Designing a minibinder against the chaperonin-like protein RbcX

The site on RbcX from Streptophyta poses a familiar chemical problem: its mostly helical surface mixes aromatic and aliphatic side chains with charged and polar ones. A binder has to cover the oily parts while leaving the polar groups with either a partner or access to water. Here a 91-residue minibinder was altered one variant at a time, each built on and compared with the best design so far, the incumbent. Nothing was measured: the structures were predicted, and every effect came from comparing those computed interfaces.

Target sequence: MFVPGFGEKSPEAKAADSLHNFFTFTALKIVLSQLQSYNPDAYKDLMEFAQKSPLKDGDEFVHQLMRVSPQHKTLAMRILEVRSAYASEDFEWDNVQKLSKKRMEESNTKVLREFLQQSSGMS

Starting binder, which the prediction could not place reliably on the target: MTEDEIFDLAVKVVKDGNEEEFFRAILKTDSPDLTDKKYKFFQIALDVREEKLLNGDPITEEDIRKAFDEIADLYGIDFDIYEKFAEKLNQ

Modelled complex:
């Protein structure tokens, strides 16, 4: 039984949700950039939809886009395709891991320093 | 755009939780290499928010400034990119 906190998402789950939304809207930008040069009509349609839609929940954005028309469904499928490629091939996971490790080491050093200061002085 | 203005923008994103404004700014920028670097900026905001949420502490501008300096040094983030991004958000 490993559910963190009853009824509330863990910090890790919240971070994963934010990352997922970031990948989705990054993919939207990549698709828009491609369309702008080779299919200006699709570019205008997708940009108009994005301007009228909340850019908060990436999966909800894609689901609503799919419901507009068959042409919009094709654009939504392209966004999902680009999202997967970006997350697996282009995103610098090693840098994120290095940052996380550095922050952990610095936090541990700060905690130890504060403990040693308390141990040397009377409370 | 100055380092302080870029920092103020990061504070606004973290304080307000306004990820939507950040995502709209991504759509408006024309720089071809900004996508990955914009995520590094967004990661800074996420890390500060996560740490403060765990502790129930208020988010301070100094916390965010320190995190930006450390991450910029670690990833070699170009301040020109942050400056251009902040300009788009203020238009």

1. Changing binder glutamate 19 to aspartate, phenylalanine 23 to arginine and leucine 27 to tyrosine was predicted to be damaging. All three sat in helix 2, which gained a positive charge and lost some of its oily character. Neither the starting design nor the variant settled into a trustworthy position, so contacts could not explain the result.

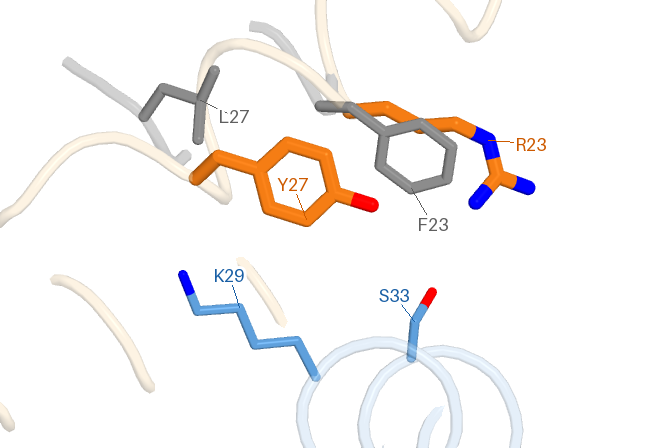
Binder leucine 27 to tyrosine and phenylalanine 23 to arginine near target Lys29 and Ser33, with the old binder laid onto the new pose (old side chains gray, new ones orange, target residues blue). Throughout, dashed lines are the polar contacts of just the one model drawn; the text follows the consensus of the predictions, so the two can differ.

2. With binder phenylalanine 23 to tryptophan, arginine 24 to alanine and leucine 27 to methionine, the modelled interaction got weaker. Positions 23 and 27 of helix 2 stayed hydrophobic but changed shape, while position 24 lost its charge and hydrogen-bond donors. The placement remained uncertain, and no single change could be blamed.

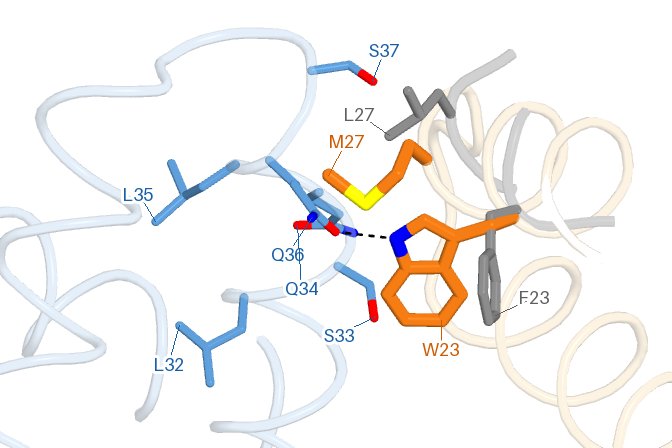
Binder leucine 27 to methionine and phenylalanine 23 to tryptophan beside target Leu32 through Ser37, with the old binder overlaid on the new pose.

3. A variant carrying binder glutamate 20 to lysine and leucine 53 to glutamate was predicted to bind worse. It reversed a charge in helix 2 and replaced a hydrophobic side chain in helix 3 with an acid. Again there was no dependable complex from which to read a cause.

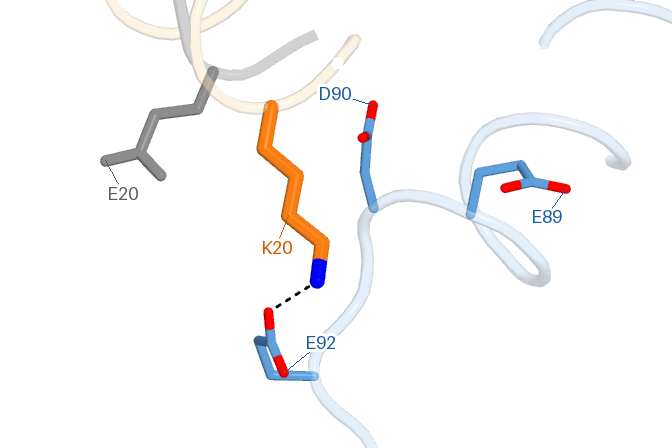
Binder glutamate 20 to lysine near target Glu89, Asp90 and Glu92, with the old binder overlaid on the new pose.

4. The combination of binder phenylalanine 23 to proline, tyrosine 39 to threonine and tyrosine 75 to lysine was computed to be unfavorable. It removed aromatic rings from helix 2, helix 3 and a loop. Proline lacks a backbone NH and tends to disrupt helices, which may have contributed, but the binder's position was too uncertain to say more.

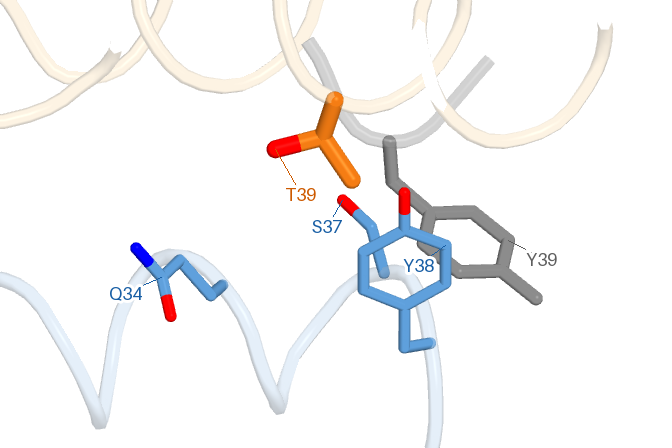
Binder tyrosine 39 to threonine near target Gln34, Ser37 and Tyr38, with the old binder overlaid on the new pose.

5. Binder arginine 24 to histidine, glutamine 43 to glutamate and glutamate 50 to aspartate together weakened the modelled interaction. The changes, one in helix 2 and two in helix 3, made the binder more negative and shortened two side chains. No reliable binding mode emerged, and the starting design remained the incumbent.

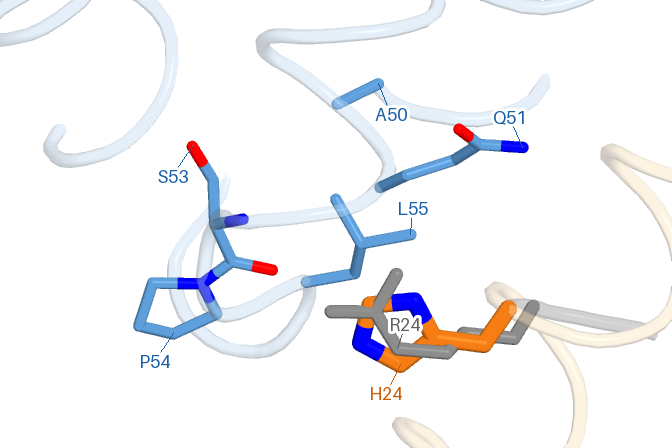
Binder arginine 24 to histidine beside target Ala50, Gln51, Ser53, Pro54 and Leu55.

6. Changing binder leucine 27 to isoleucine was predicted to be advantageous. The binder now took up a well-defined position, with Ile27 of helix 2 resting against target Leu28 and Leu55. Isoleucine has the same atoms as leucine but branches closer to the backbone, so the gain plausibly came from a better fit to these aliphatic partners. Without a trustworthy earlier pose, that remained an inference. Ile27 was carried forward.

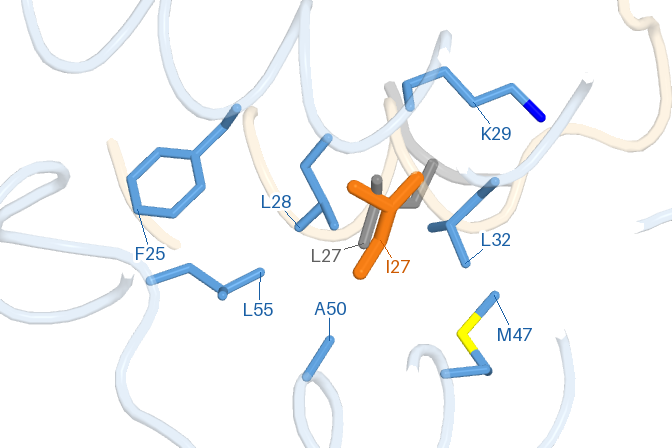
Binder leucine 27 to isoleucine among target Phe25, Leu28, Lys29, Leu32, Met47 and Leu55.

7. Binder leucine 53 to asparagine with leucine 54 to phenylalanine was computed to be unfavorable. In the incumbent's helix 3, Leu54 had leaned on target Pro11, while Leu53 had no consistent partner on the target. The variant could no longer be placed reliably. The phenyl ring may have fitted poorly against the proline, or asparagine may have destabilized the helix; the two effects were not separated.

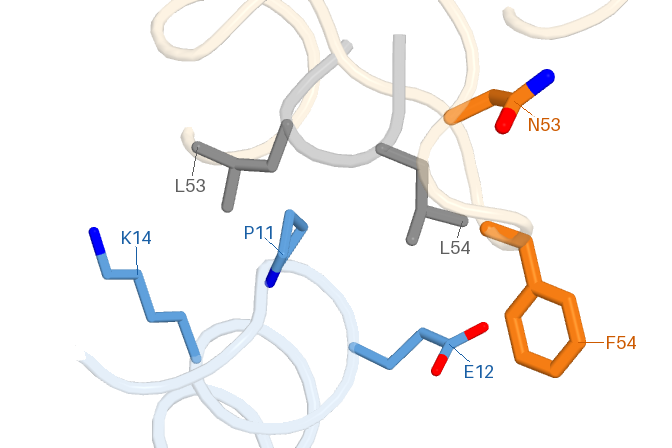
Binder leucine 54 to phenylalanine and leucine 53 to asparagine near target Pro11, Glu12 and Lys14, with the variant overlaid on the earlier pose.

8. The modelled interaction got much weaker with binder arginine 24 to tyrosine and phenylalanine 42 to tyrosine. Arg24 in helix 2 had hydrogen-bonded to the backbone of target Ala50 and Ser53 and lain against target Leu55. Phe42 in helix 3 had touched target Phe22. Tyrosine could hardly reproduce arginine's spread of donors, and at position 42 it added a hydroxyl to a nonpolar contact. Either could have cost the variant its defined pose.

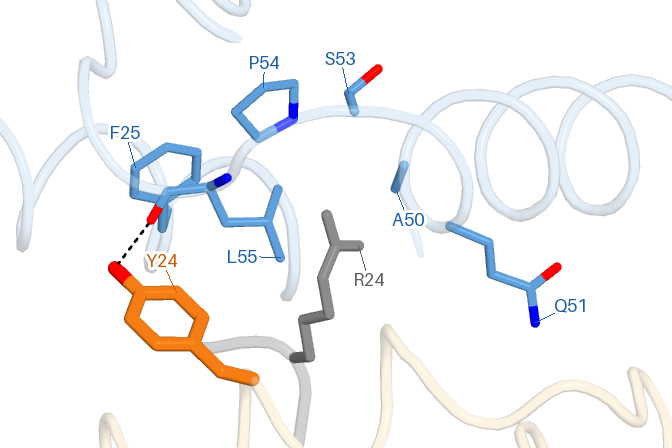
Binder arginine 24 to tyrosine, from the variant also changed at position 42, near target Phe25, Ala50, Ser53 and Leu55.

9. A variant with binder arginine 24 to tyrosine, aspartate 36 to isoleucine and tyrosine 75 to leucine was predicted to bind far worse. Asp36 in helix 3 had made no lasting target contact, whereas the loop residue Tyr75 had rested on target Trp93 and Val96. The placement became uncertain again. Losing Arg24 was the feature shared with the previous variant, though the other changes could also have mattered.

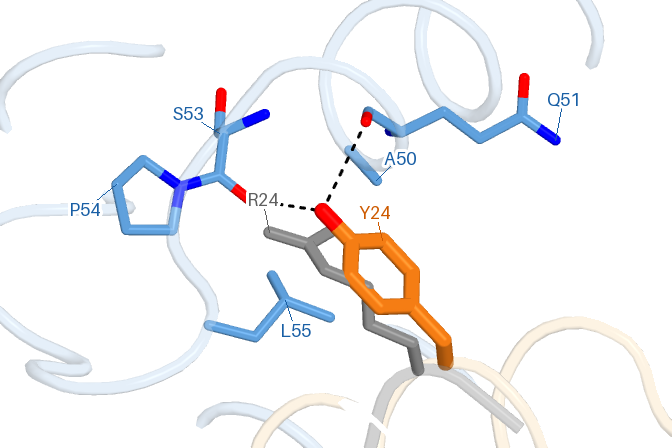
Binder arginine 24 to tyrosine, from the variant also changed at positions 36 and 75, near target Ala50, Ser53 and Leu55.

10. On its own, binder arginine 24 to alanine was predicted to be severely damaging. A methyl group could neither donate hydrogen bonds to the backbone of target Ala50 and Ser53 nor offer much surface to target Leu55, and the pose was no longer dependable. This variant isolated the importance of Arg24. Since bulky tyrosine had not served either, the likely requirement was a long, flexible side chain ending in hydrogen-bond donors.

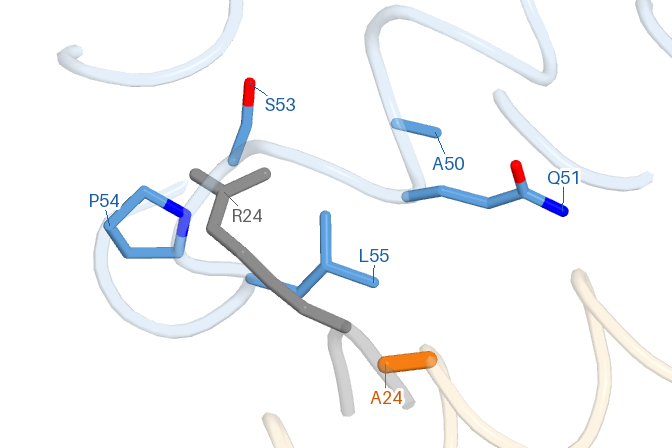
Binder arginine 24 to alanine beside target Ala50, Gln51, Ser53, Pro54 and Leu55.

11. Changing binder phenylalanine 22 to threonine and phenylalanine 23 to leucine was computed to be strongly unfavorable. In helix 2, the binder's Phe22 had met the target's own Phe22, and binder Phe23 had nestled among target Asn21, Phe22, Phe25 and Leu55. With both rings gone, no clear binding mode remained. The smaller side chains probably covered this aromatic patch poorly, though the loss could not be divided between them.

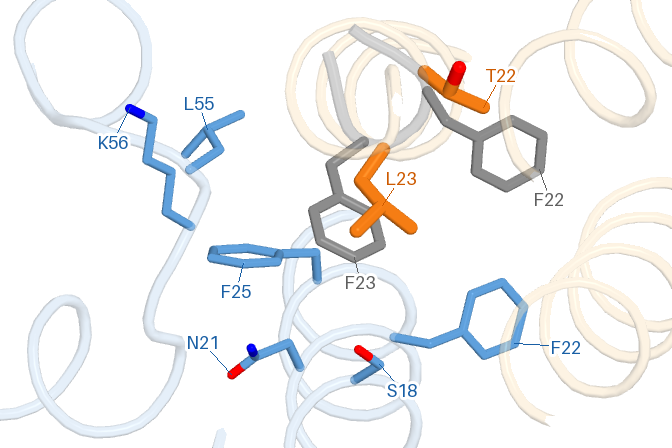
Binder phenylalanine 23 to leucine and phenylalanine 22 to threonine near target Asn21, Phe22, Phe25 and Leu55, with the variant overlaid on the earlier pose.

12. With binder leucine 46 to valine, the modelled interaction got much stronger. Leu46 in helix 3 had contacted target Ser18 and Leu19; the binder shifted, and Val46 sat against target Ala15 and Ser18. Small residues leave a shallow surface on a helix, and the shorter valine may have let the binder settle against it more comfortably. This variant became the incumbent.

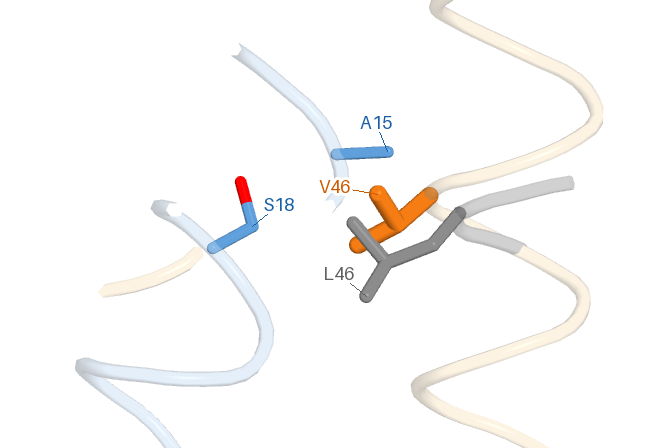
Binder leucine 46 to valine beside target Ala15 and Ser18, with the old binder overlaid on the new pose.

13. Three changes in binder helix 3, tyrosine 39 to glutamine, glutamine 43 to leucine and aspartate 47 to glutamate, gave a variant predicted to bind better. Tyr39 had reached target Leu19, Phe22, Phe23 and Trp93, whereas Gln39 kept only Phe22. Gln43 had touched target Leu19, while Leu43 met target Phe22 and Phe91, a natural setting for a hydrophobic side chain. Asp47 had only grazed target Ala15, and the longer Glu47 lay against target Leu99.

The pose moved as well. Binder Glu19 came against target Ser18, and Ile27 gave up target Leu55 for Met47 and a backbone hydrogen bond to target Lys29. Binder Ile26 lost touch with target Phe22 and Lys29. No one change could be credited for this rearrangement, and all three were kept.

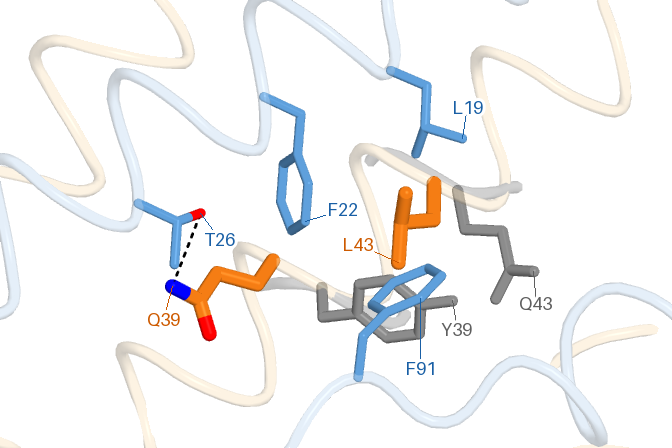
Binder tyrosine 39 to glutamine and glutamine 43 to leucine near target Leu19, Phe22, Thr26 and Phe91, with the old binder overlaid on the new pose.

14. Binder phenylalanine 42 to tryptophan made the modelled interaction much weaker. Phe42 had rested on target Phe22, and the larger indole reached target Ser18 and Leu19 too. Elsewhere, binder Ile26 regained target Lys29 and binder Glu70 met target Leu99. However, binder Glu19 left target Ser18, and Ile27 lost both target Met47 and its hydrogen bond to Lys29. The extra bulk in helix 3 seemed to have disturbed the seating of helix 2, so touching more residues locally did not mean a better interface.

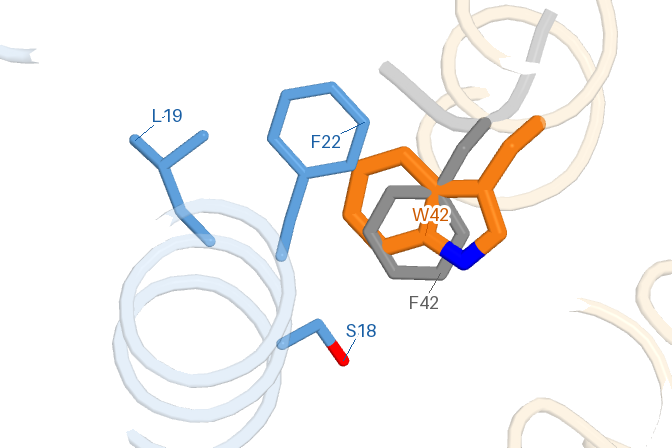
Binder phenylalanine 42 to tryptophan beside target Ser18, Leu19 and Phe22.

15. Binder phenylalanine 23 to tyrosine, leucine 54 to valine and glutamate 70 to tyrosine were together computed to be unfavorable. Tyr23 kept the old ring's neighbors and added a hydrogen bond to the backbone of target Phe22, and Val54 still touched target Pro11. In helix 4, Glu70 had just brushed target Lys102, while Tyr70 lay against it and target Leu99. Binder Asp73 gained a salt bridge to target Lys102, but binder Arg49 lost its hydrogen bond to the backbone of target Lys14. That loss, or the cost of burying a hydroxyl, may have outweighed the gains; the contacts did not settle it.

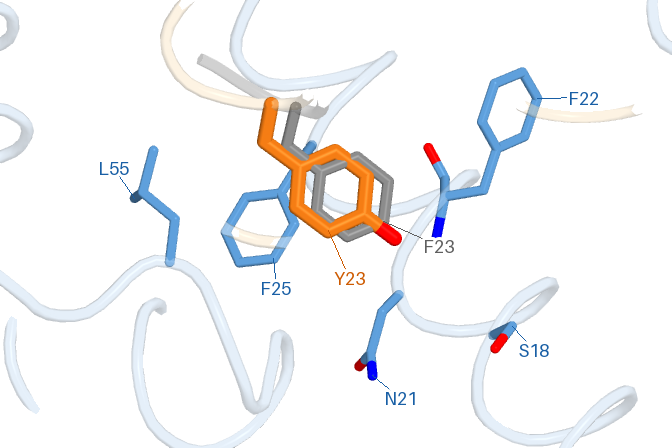
Binder phenylalanine 23 to tyrosine among target Ser18, Asn21, Phe22, Phe25 and Leu55.

16. Changing binder phenylalanine 7 to leucine and aspartate 8 to asparagine was predicted to be advantageous. Both positions lay in helix 1 and made no persistent target contact before or after. Any benefit was presumably indirect, perhaps through the binder's own packing or its reduced negative charge. Both changes were kept.

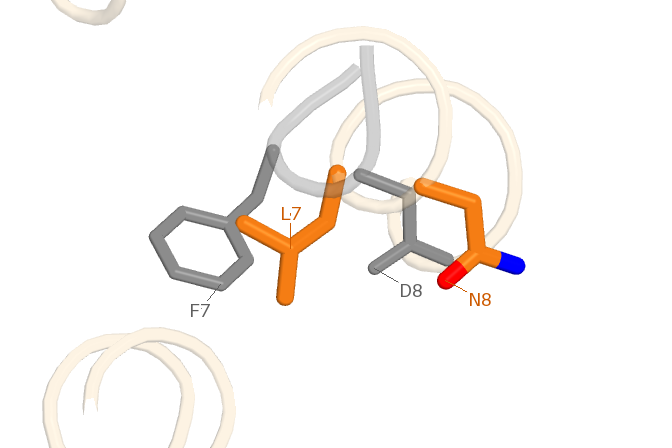
Binder phenylalanine 7 to leucine and aspartate 8 to asparagine, with no target residue near enough to be drawn.

That last variant was the best overall, with a confidently modelled interface and far better predicted binding than the start. It differed from the starting binder at Leu7, Asn8, Ile27, Gln39, Leu43, Val46 and Glu47.

Final binder: MTEDEILNLAVKVVKDGNEEEFFRAIIKTDSPDLTDKKQKFFLIAVEVREEKLLNGDPITEEDIRKAFDEIADLYGIDFDIYEKFAEKLNQ

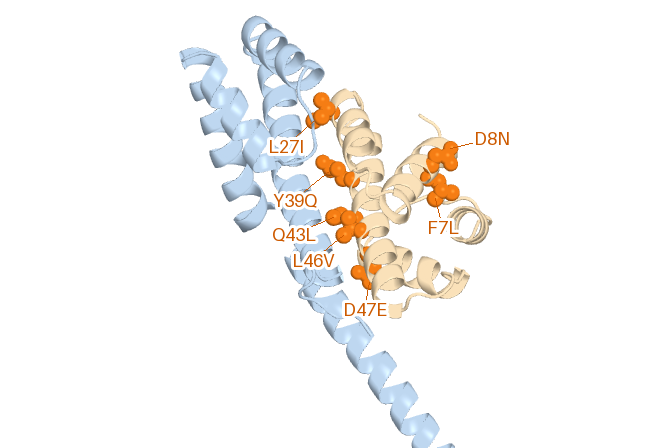
The whole final complex, with the target pale blue, the binder pale orange and the side chains that differ from the start as orange spheres.

The predictions favored a hydrophobic center supplied by binder helices 2 and 3. In the final model, binder Phe23 covered target Phe22, Phe25 and Leu55, while Gln39, Phe42 and Leu43 gathered around target Phe22. Single changes supported a beta-branched isoleucine at binder position 27, which ended up against target Leu28, Lys29, Leu32 and Met47, and a compact valine at 46, facing target Ala15 and Ser18. Binder Leu53 and Leu54 extended the nonpolar contact to target Pro11.

Around that center, the best-supported polar requirement was arginine at binder position 24, bonding to the backbone of target Ala50 and Ser53. Other polar contacts appeared in the final model without being tested singly. Binder Glu19 and Arg49 bonded to target Ser18, Arg49 and Glu20 reached the backbone of target Lys14 and Leu55 respectively, and binder Glu47 and Glu51 formed salt bridges with target Arg103. Binder Glu50 sat close to target Glu12, a possible repulsion that remained.

The predictions argued most clearly against replacing binder Arg24, enlarging Phe42 to tryptophan, restoring the longer leucine at 46, or removing the rings at 22 and 23 together. Overall, they favored closely fitting hydrophobic side chains over added bulk, with hydrogen bonds to the target's backbone preserved at the edges.